Tuning a minibinder against a Flavobacteriales lipocalin-like protein

The binder covers a patch of strands and loops on its target, a lipocalin-like domain-containing protein from Flavobacteriales. One loop carries a methionine and two leucines, another carries a phenylalanine, and several acidic side chains lie nearby.

Target sequence: MKYLALLSLLATFALSSCNKYSEGPNFSLLTRKARITNDRVLESYTKDGTDLYDATYEMNLSIEKDGTYSKSIITPNLGQLQSTTSHGTWEFTESQASISLLEDGMLLGESYEIIMLKNNELKLRQTDFNNSDFDWKFYSN

Starting binder, 94 residues: MKEYEFKTPKVYIGAYIKLKKDEKKDKFAAILEITLTSKDSSDGGSSEESGIIKVSDKVDNEEIAKKKAIEKLKKILKKLFEKLGEPIPDLDLD

The two are predicted to dock like this:
Amino acid sequence: MKYLALLSLLATFALSSCNKYSEGPNFSLLTRKARITNDRVLESYTKDGTDLYDATYEMNLSIEKDGTYSKSIITPNLGQLQSTTSHGTWEFTESQASISLLEDGMLLGESYEIIMLKNNELKLRQTDFNNSDFDWKFYSN
Amino acid sequence: MKEYEFKTPKVYIGAYIKLKKDEKKDKFAAILEITLTSKDSSDGGSSEESGIIKVSDKVDNEEIAKKKAIEKLKKILKKLFEKLGEPIPDLDLD
Repeated sequence: MKYLALLSLLATFALSSCNKYSEGPNFSLLTRKARITNDRVLESYTKDGTDLYDATYEMNLSIEKDGTYSKSIITPNLGQLQSTTSHGTWEFTESQASISLLEDGMLLGESYEIIMLKNNELKLRQTDFNNSDFDWKFYSN
Repeated sequence: MKEYEFKTPKVYIGAYIKLKKDEKKDKFAAILEITLTSKDSSDGGSSEESGIIKVSDKVDNEEIAKKKAIEKLKKILKKLFEKLGEPIPDLDLD
């Protein structure tokens, strides 16, 4: 009897999370907060599916359980690597369909639609005012 | 496209709502862009922030998408004016 009630509760929880993100997962044993909290490296960057990724470009995104994030961008400059790091706070928005990154010192957060939130993969989308979709896909080890 | 403008002694805020249709799924969304320009009356300089927010998605009705975007805009403006320490303006938006 106790196992049937517990199993029913788990099934209900799993079903309520199945269709949240368009590119997956359909099911996960981890909470959305646990999955989003990670240290990630940019894997791909596209505009309307067209690859804009530059192999000399690196972006690291660290999202912490305490509501903070950091973002580092590493690019070549005059034959040397340059690193720029920003910090701020993050929160889920739109009933966890999106994430907002508010950089320290800013009044407006940057909003990203969550397209995929798997254990080791995150895909974020921004749609610009001209209706172009920009996608950042990150991976974690 | 729907445009809104808010001015205070400290800031100028422009807000724009554009409706988007996903032709494959026959669904609507609204894109809300907010631009904030801070005024510095001592030297006439300014600074600018902007943000783009996809507010409503997977709704069957264009007017519902628009209404959701307007409601989101009202919430954002209330927070912005509270952070700025400015009186909240009349937010009776159409």

The binder meets this surface with strands 2 to 4 and helix 1. Nothing here is measured in a lab: every structure and every effect comes from computational prediction. Each round mutates the parent, meaning the best design so far, and is judged against it. Only a variant that ranks better replaces the parent.

1. What does T8S do in a binder loop? Computed binding stays about the same. Neither threonine nor serine keeps a steady contact with the target here, so the missing methyl group probably matters little to the interface. The starting design remains the parent.

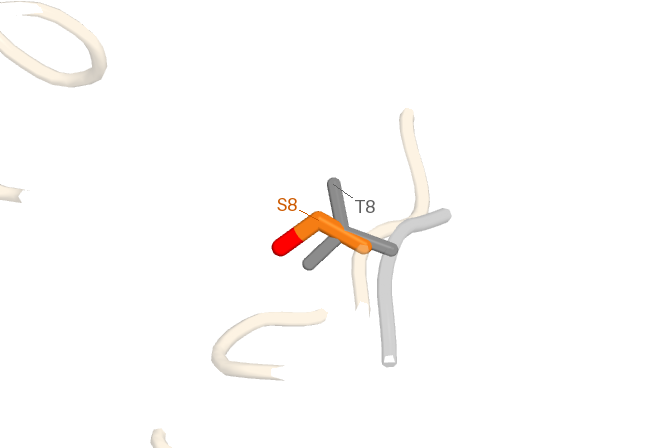
T8S, with the old side chain gray and the new one orange; target residues are blue in close-ups, but none is near enough to appear here. Dashes in these pictures mark polar contacts in a single prediction; a bond that most other predictions lack is treated as absent in the text.

2. How does Y16W + K18I fare on strand 2? The pair is predicted to be tolerated, without a gain, and is not kept. Binder Y16 and K18 both rest against target F129, and K18 also hydrogen-bonds to its backbone. Afterward W16 only grazes F129, while I18 keeps the packing without the bond. That bond may be dispensable, or its loss may be offset.

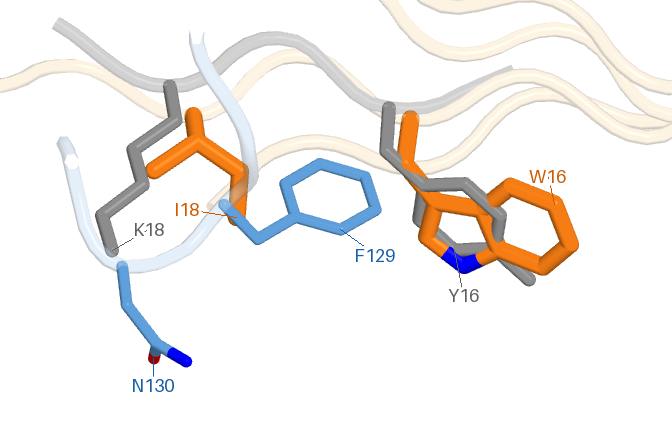
Y16W + K18I beside target F129 and N130.

3. What follows from E33A on strand 3? Computed binding goes up, and A33 is carried forward. Both glutamate and alanine pack against target F129, while elsewhere binder K20 loses its packing on target N131. A plausible reading is that the aromatic ring prefers a small nonpolar neighbor to a carboxylate, which is costly to shield from water.

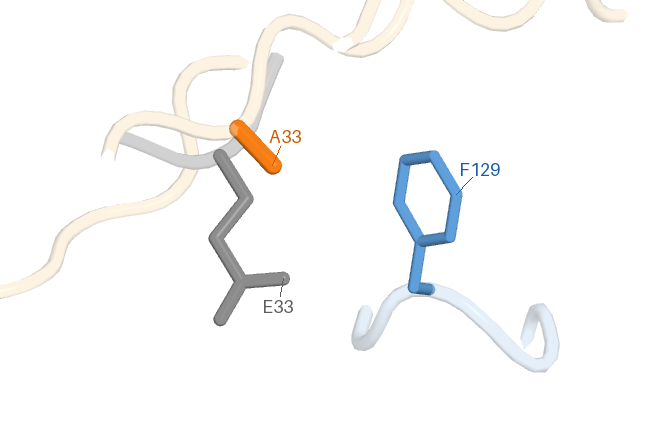
E33A next to target F129.

4. What happens with L36A + D57E, on strand 3 and in a loop? The modelled interaction gets weaker, so the parent stands. Binder L36 lies against target L107, whereas A36 meets target L108 instead. Binder K83 also leaves L107 and hydrogen-bonds to the backbone of target M106. Binder D57 sits near the like charge of target E113, and E57 has no lasting contact. Poorer cover for L107 seems the likelier cost, though the mutations are not tested separately.

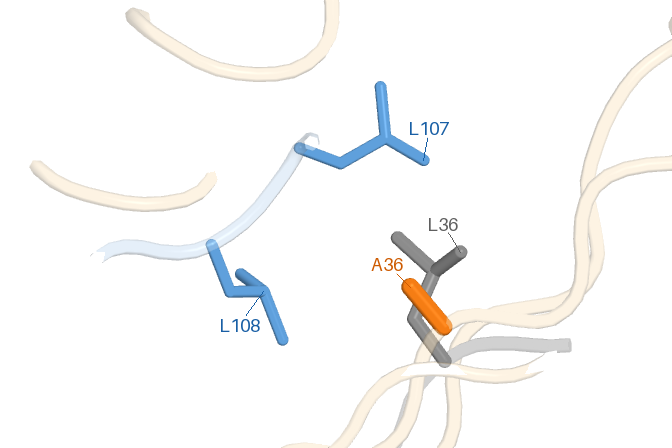
L36A with target L107 and L108.

5. Does I53V on strand 4 change the ranking? It ranks about level with the parent, which keeps I53. Valine packs against target S111 just as isoleucine does. Both are beta-branched and suit a strand, and the extra carbon of isoleucine appears to add little here.

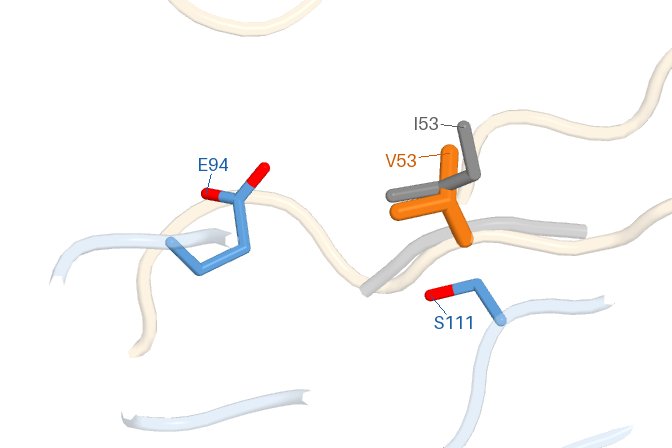
I53V with target E94 and S111.

6. What comes of E49W + K83I, on strand 4 and the helix? Computed binding drops sharply, and the pair is discarded. In the parent, binder E49 packs against target M106 and L107 and hydrogen-bonds to the backbone of target L107 and L108, while binder K83 leans on L107. The variant cannot be placed reliably, so its contacts are unknown. Tryptophan is bulky and cannot accept hydrogen bonds as a carboxylate does, but K83I may share the blame.

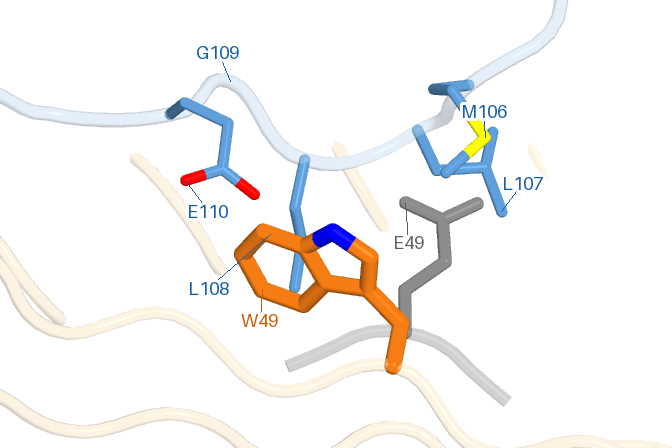
E49W laid onto the earlier design's pose, with target M106 through E110.

7. How does Y16V + I34E compare, on strands 2 and 3? It ranks far worse and goes no further. Binder Y16 starts out against target F129, and binder I34 against target L108, but the variant yields no trustworthy pose. Putting a charge beside a leucine could be costly, as could removing an aromatic ring beside a phenylalanine. This round cannot separate those effects.

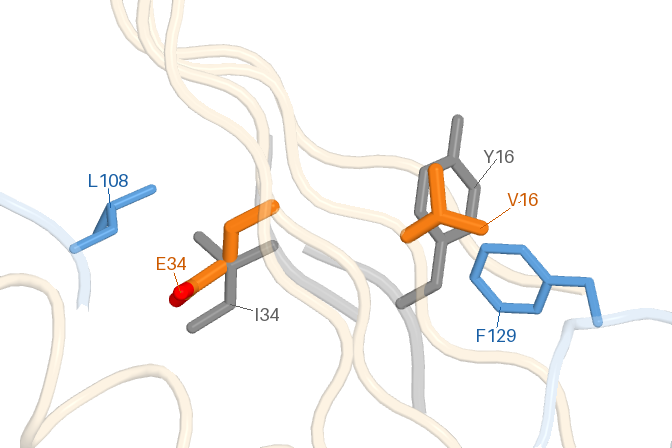
Y16V + I34E with target L108 and F129.

8. What is the effect of L36Q + K83R? The combination is predicted to be severely damaging, and the parent is unchanged. Binder L36 and K83 both touch target L107 beforehand, and afterward the binder's placement is too uncertain to read. Glutamine brings a polar amide to a nonpolar contact, while arginine keeps the positive charge in a larger group. From this result alone, either could be responsible.

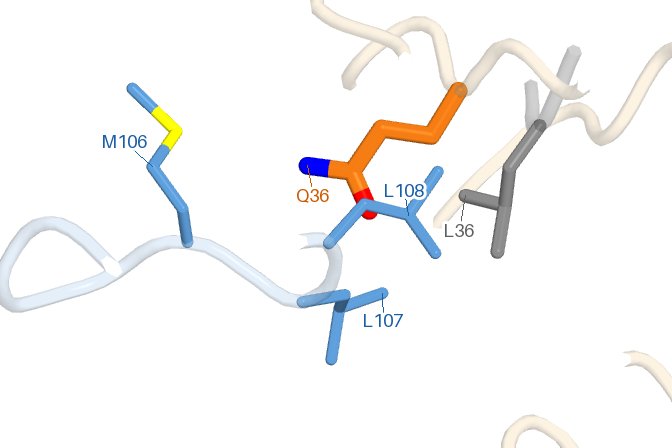
L36Q with target M106, L107 and L108.

9. Where does E49F leave the design? It is predicted to bind more weakly, so E49 stays. The glutamate's hydrogen bonds to the backbone of target L107 and L108 disappear, and F49 packs against target L108 and E110 in place of M106 and L107. The pose shifts, and binder L80 loses its contact with L108. Together with round 6, this suggests that an aromatic ring is a poor substitute for a polar hold on the loop's backbone.

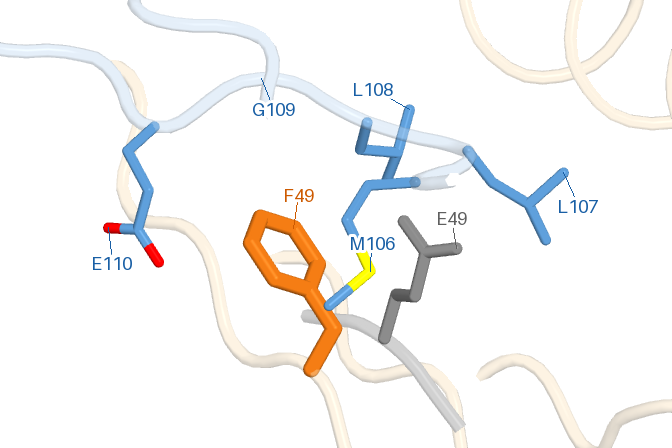
E49F alongside target M106 through E110.

10. Does I64E on the helix make a difference? The modelled interaction is essentially unchanged, and the mutation is not adopted. Neither side chain makes a persistent target contact, which probably explains why even a switch from nonpolar to charged is tolerated.

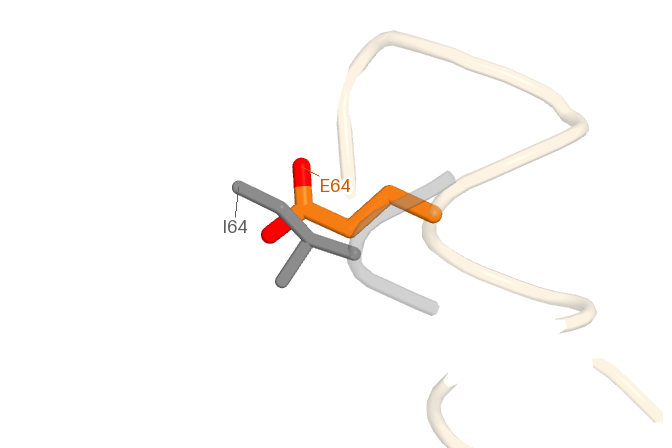
I64E, with no target residue near enough to be drawn.

11. What does K83R do by itself? The variant is predicted to bind more tightly and becomes the parent. R83 keeps the lysine's packing on target L107, adds a hydrogen bond to that residue's backbone and reaches target L102. Binder I31, L36 and K72 also gain packing on target N131, L108 and E94, respectively. Arginine's length and broad hydrogen-bonding head seem to suit this loop. Since round 8 has the same parent, its loss now points to L36Q, at least in combination with R83.

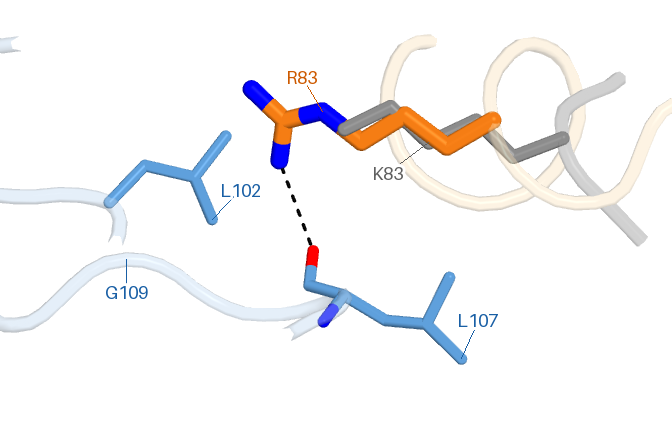
K83R with target L102, L107 and G109.

12. How does I34L fare on strand 3? Computed binding goes down, and I34 is retained. Isoleucine packs against target L108, which leucine only brushes. Binder L36 and L80 lose their packing on L108 too, although binder E49 gains some. These isomers have the same size, so the position of the branch is the likely difference.

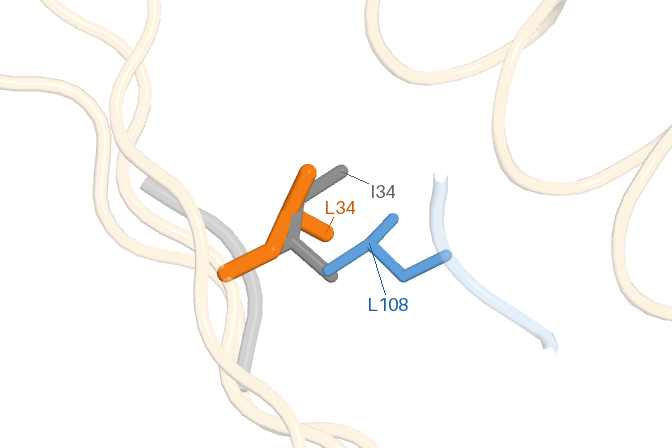
I34L next to target L108.

13. What happens with A29F + L36I, both on strand 3? The pair ranks about the same and is left behind. Binder A29 has no regular target contact, and even the much larger F29 only skims target N131. Binder L36 touches target L107 and L108, while I36 keeps just L107. Read with rounds 4 and 8, this suggests that position 36 chiefly needs enough nonpolar bulk to reach L107.

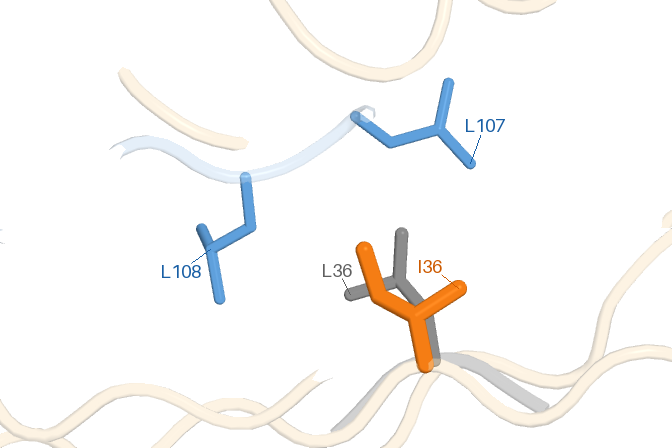
L36I with target L107 and L108.

14. What follows from L84F on the helix? It is predicted to be damaging, so L84 remains. Both side chains pack against target L107, but other contacts rearrange. Binder K20 gains a salt bridge to target D133, and binder I31 and E49 gain packing on target T127 and L108, respectively. Meanwhile binder L36, I52 and K54 lose theirs on target L108, F129 and T127, in that order. The larger ring may disturb the overall fit, though these mixed changes give no clear cause.

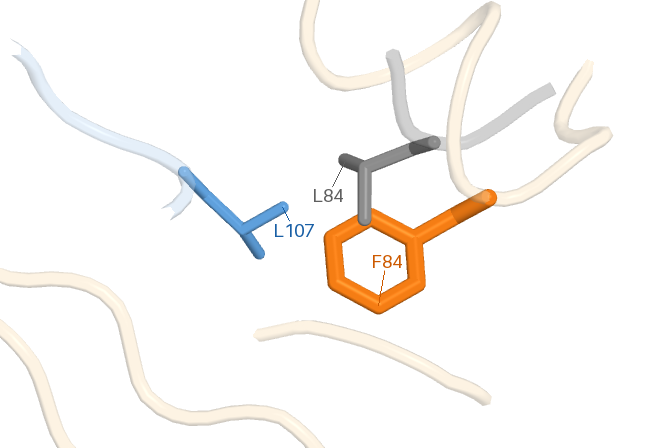
L84F beside target L107.

15. How does I52V + L80Y compare, on strand 4 and the helix? The modelled interaction gets much weaker, and the parent stands. Binder I52 lies against target D128 and F129, and binder L80 against target L107 and L108. No dependable pose emerges for the variant. A large tyrosine with a polar tip might crowd the leucine loop, or the shorter valine might loosen its own contacts.

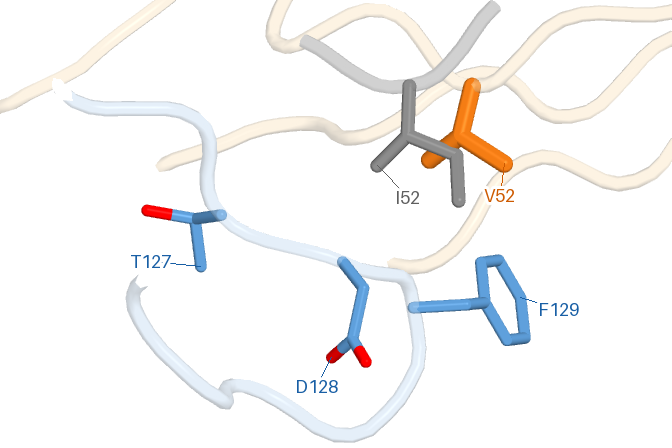
I52V with target T127, D128 and F129.

16. What comes of I52V + S56T, both on strand 4? This pair is predicted to be advantageous, and both mutations are carried forward. V52 preserves the packing on target D128 and F129, position 56 has no steady target contact before or after, and binder E49 gains packing on target L108. Threonine's preference for strands may help, but the contacts do not settle which mutation earns the gain. Valine's acceptability here makes L80Y the main suspect in round 15.

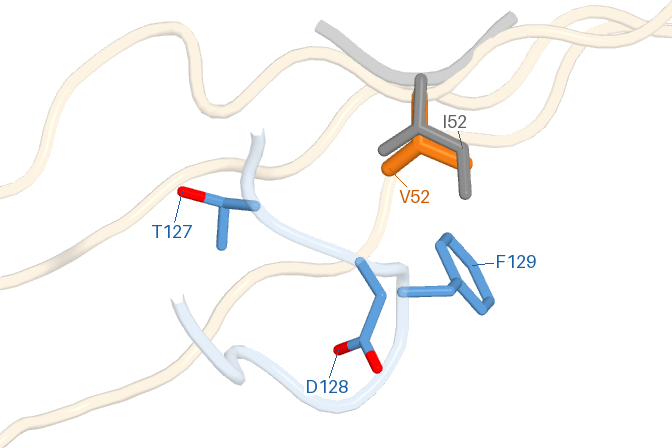
I52V beside target T127, D128 and F129.

17. What is the effect of V55I on strand 4? The design ranks worse, and V55 stays. Valine makes no consistent target contact, and isoleucine comes only into marginal contact with target E94. Binder Y16 and T56 gain packing on target F129 and E113, respectively. These added contacts do not explain the decline.

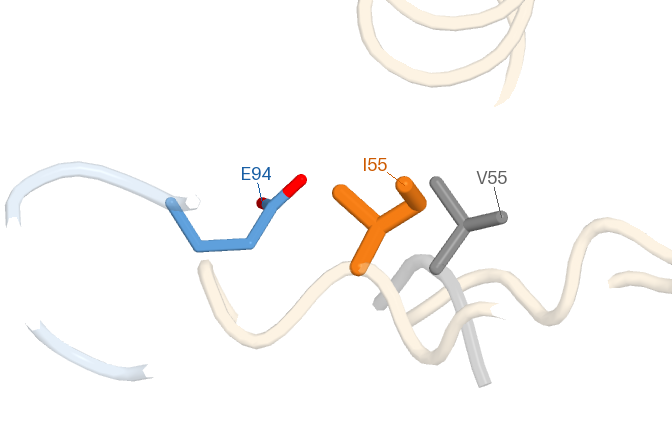
V55I near target E94.

18. Where does K20F + G51T, on strands 2 and 4, leave the design? Computed binding goes up, and both mutations are kept. Binder K20 only grazes target N130 and N131, whereas F20 packs against N131. Binder G51 hardly reaches target L108, whereas T51 packs against it and hydrogen-bonds to the backbone of target G109. Binder Y16 gains packing on target F129, and binder L80 loses it on L108. Threonine's methyl and hydroxyl plausibly suit a loop offering both a leucine and accessible backbone, but either mutation could supply the benefit.

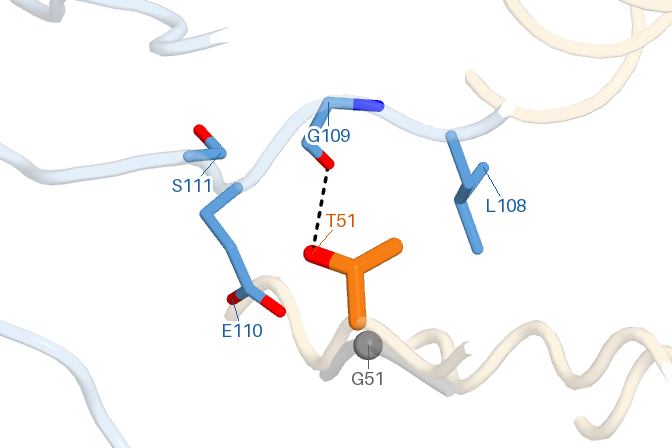
G51T with target L108, G109, E110 and S111.

The best design overall is the round 18 variant, carrying K20F + E33A + G51T + I52V + S56T + K83R. It ranks far better than the start, and its interface is predicted with confidence.

Final binder sequence: MKEYEFKTPKVYIGAYIKLFKDEKKDKFAAILAITLTSKDSSDGGSSEESTVIKVTDKVDNEEIAKKKAIEKLKKILKKLFERLGEPIPDLDLD

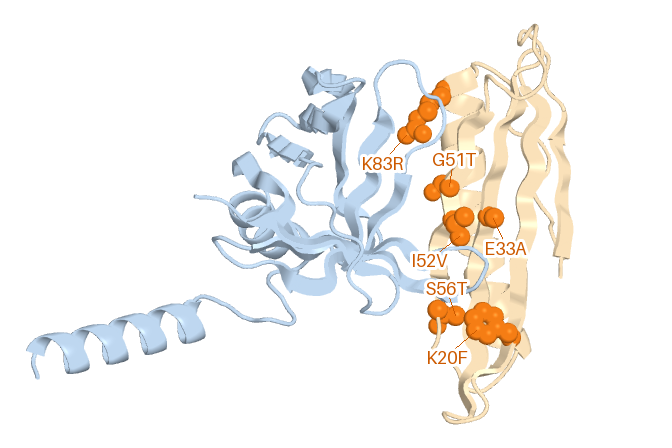
The whole final complex, with the target pale blue, the binder pale orange and side chains that differ from the start shown as orange spheres.

The predictions favor a binder that surrounds target L107 and L108 with well-fitted aliphatic side chains, here I34, L36, L80 and L84. Shape matters: position 34 prefers isoleucine to leucine, position 84 prefers leucine to phenylalanine, and position 36 appears to accept leucine or isoleucine. They also favor hydrogen bonds to the same loop's backbone, supplied by binder E49, R83 and T51, although T51 is tested only alongside F20.

Around target F129 and N131, the favored surface is largely nonpolar, with a small alanine at binder position 33 and packing from M1, Y16, F20, I31 and V52. Binder K18 and K54 add hydrogen bonds there, though positions 16 and 18 allow some variation. Binder K72 and K79 form salt bridges with target E94 and E91, respectively, whose importance is untested.

The predictions argue against an aromatic residue at binder position 49 or 84 and against glutamate at 33. With less certainty, because the evidence comes from paired mutations, they also disfavor a small or polar residue at 36, glutamate at 34 and tyrosine at 80.